The target is Nitrogen regulatory protein P-II 1, from Eubacteriales.

Target sequence: MKKIEAIVRPEQIEILKDALLKAKINGITINQVFGCGNQYGWTEYHRGTEIIMNTLPKVEFKIVVPDDRLEEIISIIVQNSQTGEVGDGKIFVTEVIDCIRIRSGERGNAAL

Starting minibinder sequence: SRPGETEEERQARLAREFLKSMRAVFKFFGNGPPQAIAILKVIEEKFKDSPLLSEEEKEELRELLRNQKVGPGTVTID

Structure prediction before any mutation:
Amino acid sequence: MKKIEAIVRPEQIEILKDALLKAKINGITINQVFGCGNQYGWTEYHRGTEIIMNTLPKVEFKIVVPDDRLEEIISIIVQNSQTGEVGDGKIFVTEVIDCIRIRSGERGNAAL
Amino acid sequence: SRPGETEEERQARLAREFLKSMRAVFKFFGNGPPQAIAILKVIEEKFKDSPLLSEEEKEELRELLRNQKVGPGTVTID
Repeated sequence: MKKIEAIVRPEQIEILKDALLKAKINGITINQVFGCGNQYGWTEYHRGTEIIMNTLPKVEFKIVVPDDRLEEIISIIVQNSQTGEVGDGKIFVTEVIDCIRIRSGERGNAAL
Repeated sequence: SRPGETEEERQARLAREFLKSMRAVFKFFGNGPPQAIAILKVIEEKFKDSPLLSEEEKEELRELLRNQKVGPGTVTID
């Protein structure tokens, strides 16, 4: 099993979510996150406090997929989130040793 | 920076980008993190009288701040 953590533009949330559901991916977790890049910001002083305006809202999709579906799902994420511009984000892939469905005790791909 | 772009124009462009992204965040999650709300407040104060944001963009910014909610920013679909 592989865990996919895709950092994408918030504008793509609905499109990517719907594409993953159509591909029969369940157990999608979507988090608000921030991308940080010094070349894209500036500094403001607001009420005596320094606020660095160098963060952009991003969204993280977390999903776990069977090994034999990894490349298919990566393609879906890229096709439904890519604009070709800086800030499109990244996909991180990590090994998952096991997944246990708490309700049933099912393990591995059957628990996905 | 882009060719021919002033620092004020660059900041307005980045602010517009932030506004667009936060609009999508609030639409999907119904809430935003405190840091994002603080950034929106700074943008509103800085650009409220500026011609570099459109009146529509300024109104959208005011609407987001008026309706803002702080929340966990996590959605799970089983």

All structures and effects on binding described here are computed predictions, untested by experiment.

## Candidate 1: S21A/P34A/K46R

In the binder's first helix, S21 touches target P10 and P57 and hydrogen-bonds to target E11. In its second helix, P34 makes no lasting contact and K46 forms a salt bridge with target E44.

The predicted effect of S21A/P34A/K46R on binding is neutral, so the starting design stays. Alanine keeps both proline contacts but gives up the hydrogen bond, which appears dispensable. Arginine preserves the salt bridge.

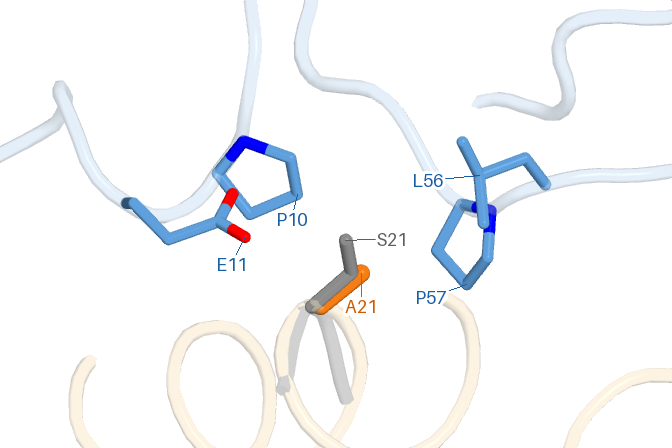
S21A near target P10, E11 and P57, with the old side chain gray, the new one orange and target residues blue. In every panel, a dashed line is a polar contact in that particular model; the text goes by what most predictions agree on, which may be fewer bonds.

## Candidate 2: E17I/F29E/E45M

On the first helix, binder E17 grazes target L56, and binder F29 lies against target strand residues I30, N31, Q32 and V59. On the second, E45 hydrogen-bonds to target H46.

This candidate is predicted to be highly unfavorable for binding and is dropped. I17 and M45 rest against target L56 and H46, but E29 hardly reaches target Q32, and binder N31 loses its hydrogen bonds to that residue. Replacing a well-packed ring with a charge is the likeliest cause.

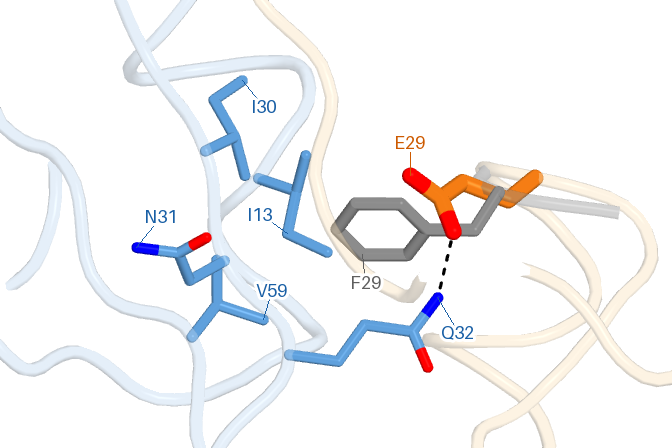
F29E beside target I30, N31, Q32 and V59.

## Candidate 3: L14D/F18R/K20D

Along the binder's first helix, L14 touches target Y40 and W42, F18 touches target L56 and P57, and K20 touches target E11.

With L14D/F18R/K20D on the binder, predicted binding is flat, and the changes are not kept. D14 retains only target W42, and D20 puts a like charge near target E11. R18 hydrogen-bonds to the backbone of target M53 and T55, which may offset those costs.

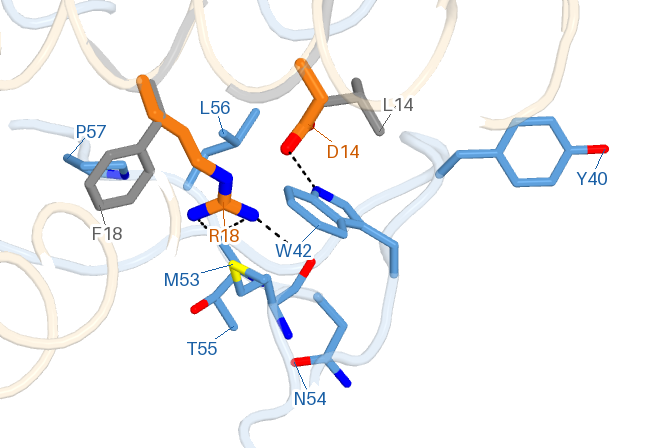
F18R and L14D near target Y40, W42, M53, T55 and L56.

## Candidate 4: Q11E/V25I/P33L

Binder Q11 and V25, in the first helix, meet target W42 and target P10 and Q32, respectively. Binder P33, in the loop between the helices, touches target F34.

Q11E/V25I/P33L seems to help predicted binding, and this becomes the best design so far. L33 keeps target F34 and adds packing and a backbone hydrogen bond with target Q32, while I25 brings more bulk to the same partners. Binder E11 still touches target W42 but lies near the like charge of target E44. A closer fit around target Q32 plausibly explains the gain, though no change is isolated.

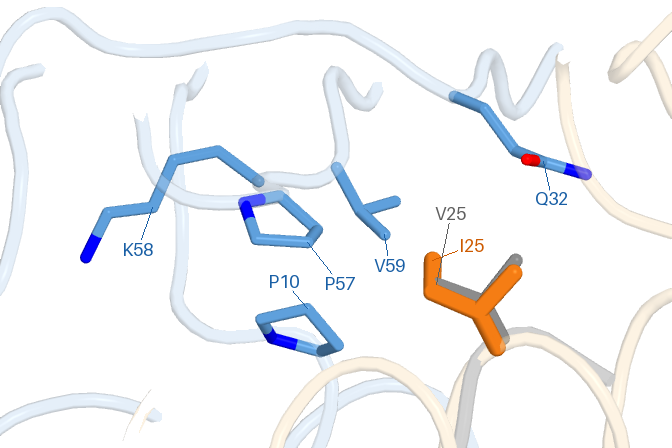
V25I near target P10, Q32 and V59.

## Candidate 5: E17K/A24V/F29S

In the binder's first helix, E17 brushes target L56, A24 touches target P10, and F29 covers target I30, N31 and Q32.

In a word, the prediction for E17K/A24V/F29S is worse, and candidate 4 stands. Binder K17 remains peripheral and V24 adds contact with target E11. S29 hydrogen-bonds to target Q32, which probably cannot repay the lost aromatic packing.

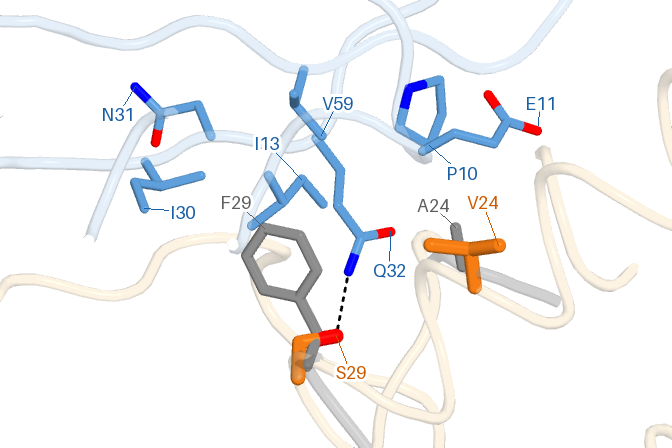
F29S and A24V near target P10, E11, I30 and Q32.

## Candidate 6: K46R

Binder K46 lies against target E44 and pairs with its charge.

Predicted affinity after K46R is maintained relative to the best design so far, and lysine stays. Arginine makes the same salt bridge, suggesting that either long, positive side chain serves.

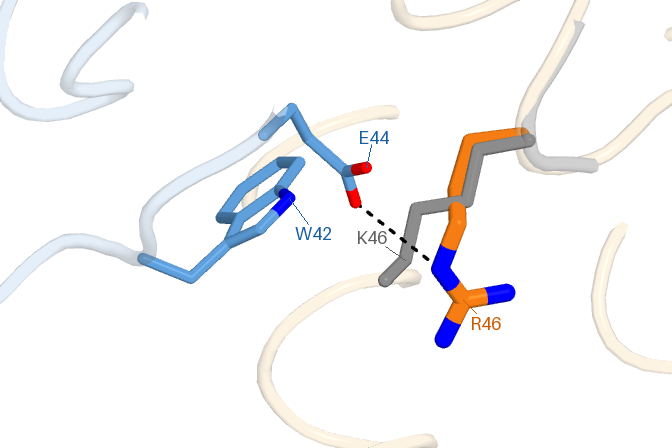
K46R beside target W42 and E44.

## Candidate 7: L14I/A38L/I43L

Binder L14 touches target W42. In the second helix, A38 has no stable partner and I43 touches target M53.

The computed effect of L14I/A38L/I43L on binding is favorable, and all three changes carry forward. I14 keeps target W42, L38 reaches target I51, and L43 spans target W42 and M53. Broader coverage of this hydrophobic patch is a reasonable explanation, although the credit cannot be divided.

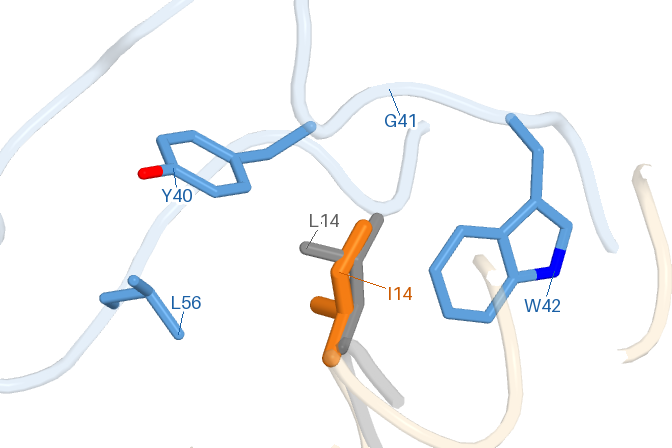
L14I near target Y40, W42 and L56.

## Candidate 8: K20R/L33Y/K46N

Binder K20 touches target E11, and L33 sits against target Q32 and F34. Binder K46 now contacts target W42 as well as bridging to target E44.

This set is modelled as unfavorable for binding and is discarded. R20 gains a salt bridge with target E11 and Y33 keeps the same neighbors, but N46 offers only a hydrogen bond to target E44. Losing lysine's reach and charge may outweigh the new bridge.

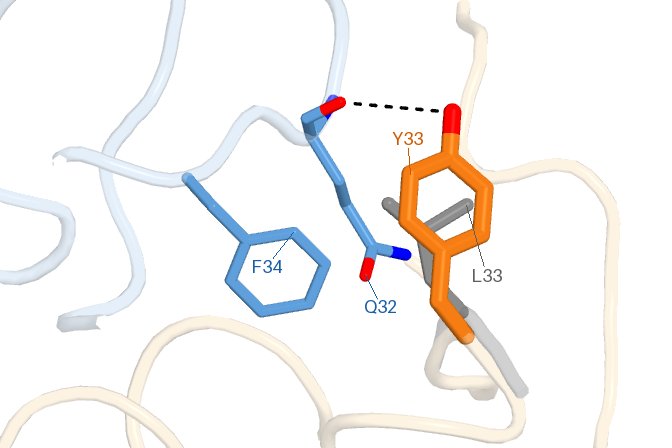
L33Y beside target Q32 and F34.

## Candidate 9: K46R

This change returns in the setting of candidate 7, where binder K46 touches both W42 and E44 of the target.

With K46R on the binder, predicted binding is level, so lysine remains. Arginine keeps the salt bridge without touching target W42, which suggests that the charge pair matters more.

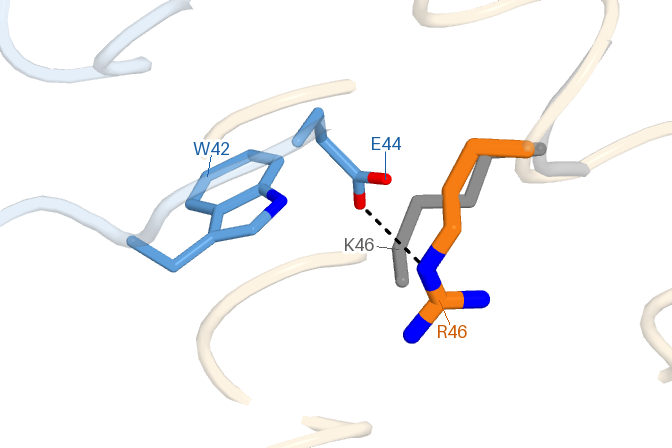
K46R with target W42 and E44.

## Candidate 10: I39T

Binder I39, in the second helix, leans on target M53.

The I39T change seems to do little to predicted binding and is not adopted. Threonine still touches target M53, so a smaller branched side chain apparently suffices.

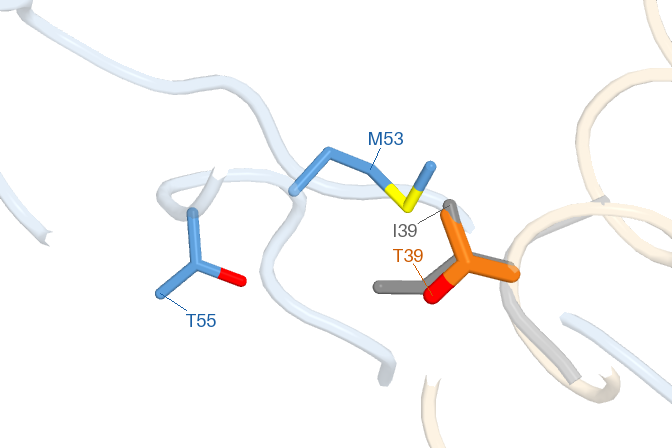
I39T near target M53 and T55.

## Candidate 11: F18I/L43I/T74N

Binder F18 contacts target L56 and P57, and L43 contacts target W42 and M53. T74, on the binder's strand, hydrogen-bonds to target N31.

The prediction for F18I/L43I/T74N is best summed up as neutral, leaving candidate 7 in place. I18 keeps both partners, I43 loses target W42, and N74 touches target N31 without the hydrogen bond. Neither lost interaction looks essential.

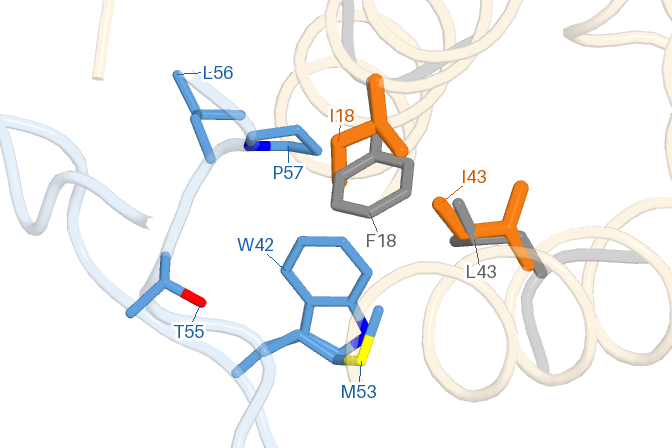
F18I and L43I near target W42, M53, L56 and P57.

## Candidate 12: F29Y/K46N/T76N

Binder F29 nestles against target I30, Q32 and V59, while K46 meets target W42 and E44. On the binder's strand, T76 hydrogen-bonds to target T29.

Predicted affinity decreases after F29Y/K46N/T76N, and the set is rejected. Y29 hydrogen-bonds to the backbone of target I30 and N31 but leaves target V59. N46 loses the salt bridge, while N76 keeps its bond. Either the added hydroxyl or the missing charge could be responsible.

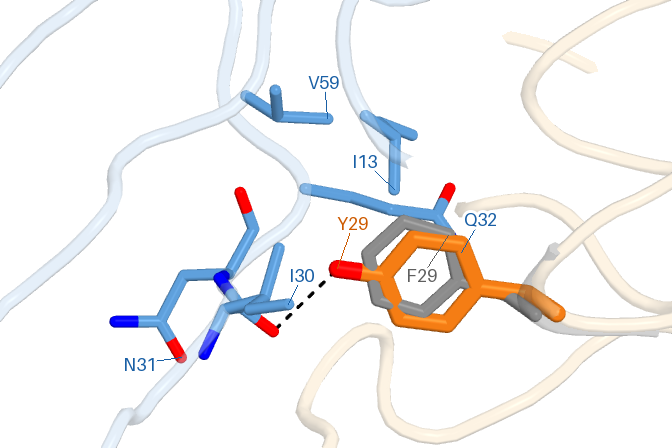
F29Y beside target I30, N31, Q32 and V59.

## Candidate 13: K20R/N31T/V75N

Binder K20 touches target E11, binder loop residue N31 hydrogen-bonds to target Q32, and binder V75 pairs backbone to backbone with target I30.

The expected effect of K20R/N31T/V75N on binding is neutral, and nothing carries forward. T31 keeps only the backbone bond, and the binder's strand loses hydrogen bonds to target I30, N31 and Q32. A new salt bridge from R20 to target E11 may compensate.

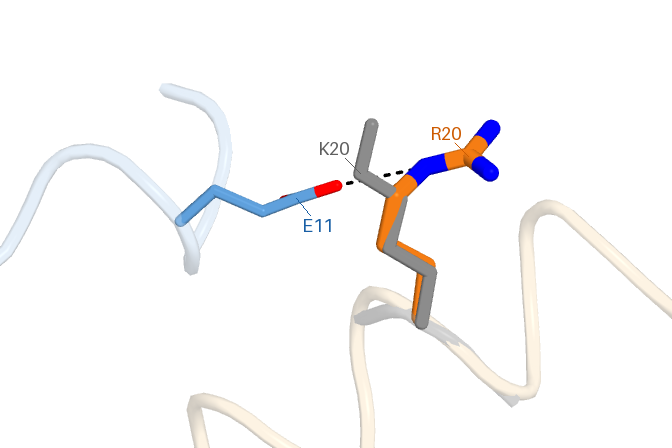
K20R beside target E11.

## Candidate 14: F18W

Binder F18 rests on target L56 and P57.

F18W is predicted to be favorable for binding and gives the best design so far. Tryptophan keeps both contacts, extends to target F34 and T55, and hydrogen-bonds to the latter's backbone. Elsewhere, binder K20 gains a salt bridge with target E11, and R10 loses its bond to target G41. This lone change earns the credit, probably because the indole ring offers both a wider surface and a hydrogen-bond donor.

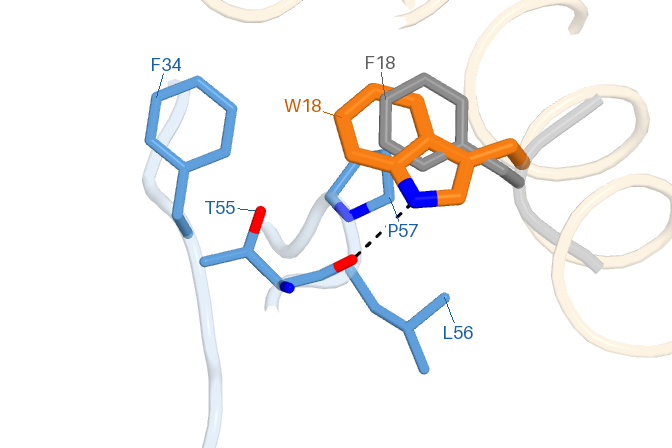
F18W among target F34, T55, L56 and P57.

## Candidate 15: I14Q/W18F/G32I

Binder I14 touches target W42, W18 covers target F34 and T55 through P57, and binder loop residue G32 skims target Q32.

With I14Q/W18F/G32I on the binder, predicted binding falls sharply, and candidate 14 stands. Q14 still meets target W42, but F18 loses target T55 and L56. Removing tryptophan likely explains part of the drop. I32 gains no real contact and may strain a loop suited to glycine.

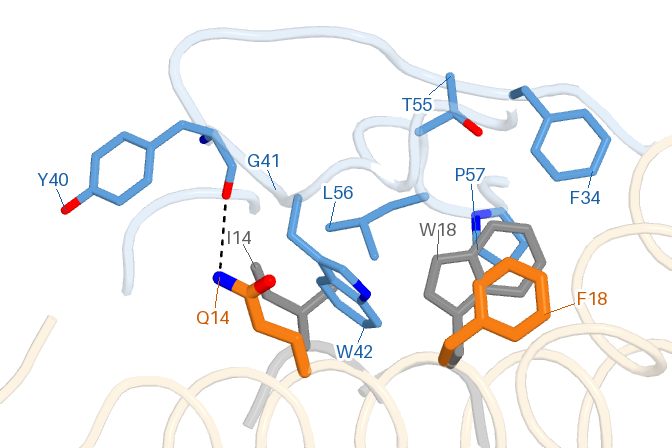
W18F and I14Q near target F34, W42, T55, L56 and P57.

## Candidate 16: I37E

Binder I37, in the second helix, has no consistent contact with the target.

I37E seems to make no difference to modelled binding and is left out. Glutamate finds no partner either, which probably explains the tolerance, although a few contacts lapse elsewhere.

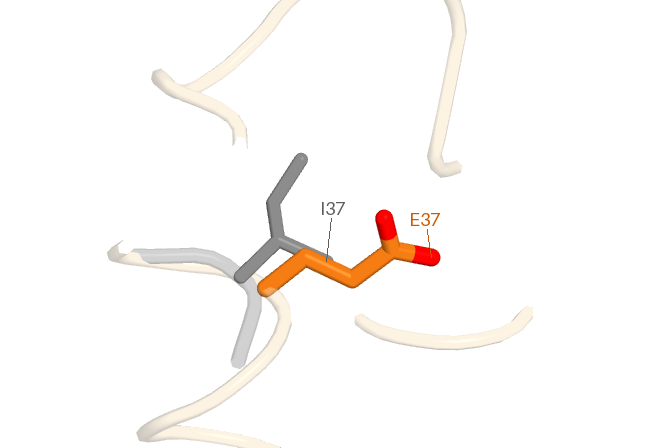
I37E on the binder, with no target residue close enough to draw.

## Candidate 17: E7N

Binder E7 sits early in the first helix, without a lasting target contact.

In a word, the forecast for E7N is neutral, and glutamate stays. Asparagine also makes no regular contact, so this position appears to contribute little.

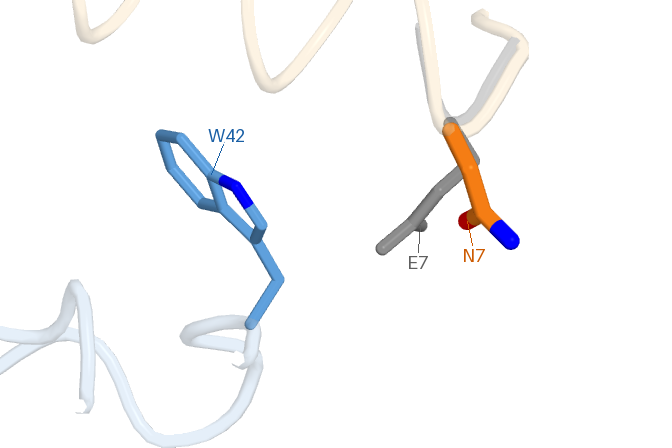
E7N with target W42.

## Candidate 18: I25Q/G73Y/V75M

Binder I25 touches target P10 and Q32. The backbones of binder G73 and V75 pair with target Q32 and I30, respectively.

Computed affinity decreases after I25Q/G73Y/V75M, so the changes are dropped. Both backbone pairings survive, and Y73 adds packing against target Q32. Q25 hydrogen-bonds to target Q32 but loses target P10, while binder F29 loses target N31 and V59. A polar group may be unsettling this hydrophobic cluster.

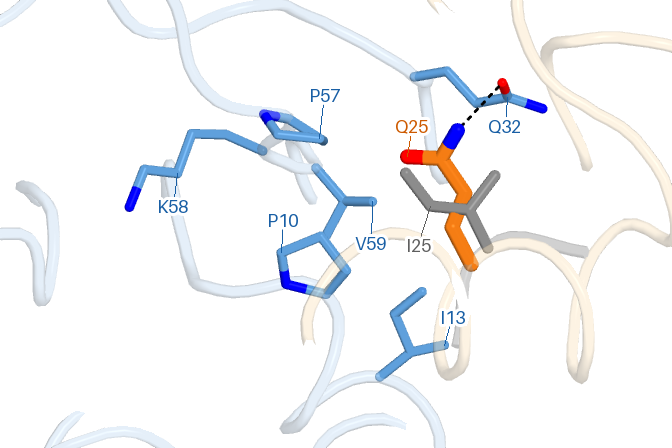
I25Q near target P10, Q32 and V59.

## Candidate 19: S21Y/L38S/K46N

Binder S21 touches target P10 and P57, L38 now only grazes target H46 and I51, and K46 meets target W42 and E44.

The predicted effect of S21Y/L38S/K46N on binding is detrimental, and the set is not kept. Y21 adds contacts with target R9 and E11, including a hydrogen bond to the arginine, but S38 falls out of contact and N46 forfeits the salt bridge. K46N is again a suspect, though it is never tested alone.

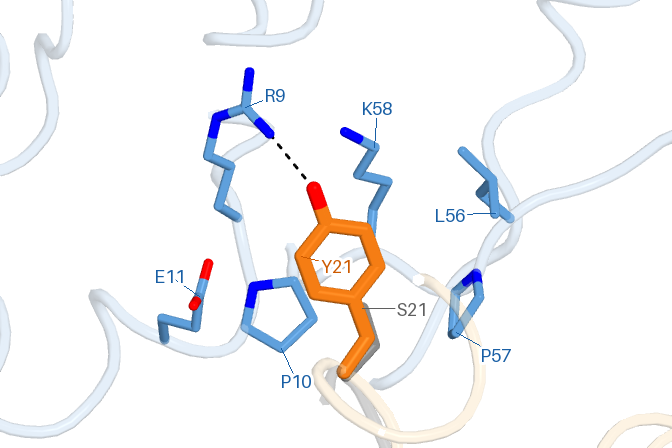
S21Y near target R9, P10, E11 and P57.

## What the predictions favor

The overall best is candidate 14, which carries Q11E/L14I/F18W/V25I/P33L/A38L/I43L and is predicted to bind far better than the starting design.

Final sequence: SRPGETEEEREARIAREWLKSMRAIFKFFGNGLPQAILILKVLEEKFKDSPLLSEEEKEELRELLRNQKVGPGTVTID

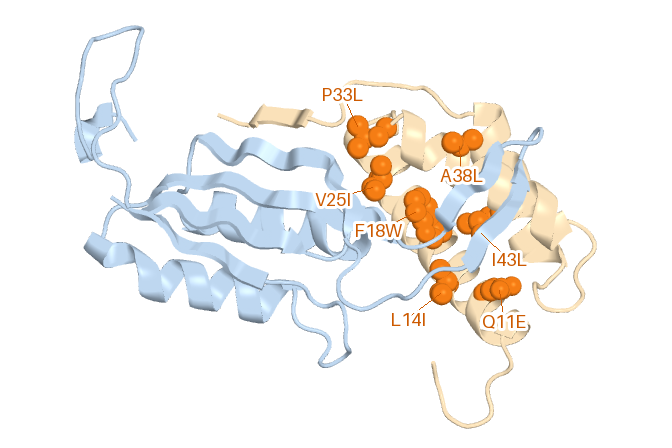
The final complex, with the target pale blue, the binder pale orange and side chains that differ from the start as orange spheres.

The predictions favor broad hydrophobic packing supported by well-placed polar bonds. On the binder's first helix, the clearest preference is tryptophan at 18, covering target F34 and T55 through P57. Isoleucine at 25 and phenylalanine at 29 suit the surface around target P10, I30, Q32 and V59. Binder F28 lies against target I13, E14, K17 and I30, but is never varied.

Leucine at binder 33, against target Q32 and F34, and at 43, against target W42 and M53, each belong to a favorable combination. Binder position 46 appears to want lysine or arginine opposite target E44. The binder's terminal strand pairs along target G27 to Q32 mainly through backbone bonds, while binder positions 7, 37 and 39 tolerate the polar replacements tried.

The predictions argue against polar replacements at binder 25 or 29, asparagine at 46, and possibly bulk at G32, though each warning rests on combined changes. Above all, they discourage trading established packing or the salt bridge to target E44 for a new hydrogen bond.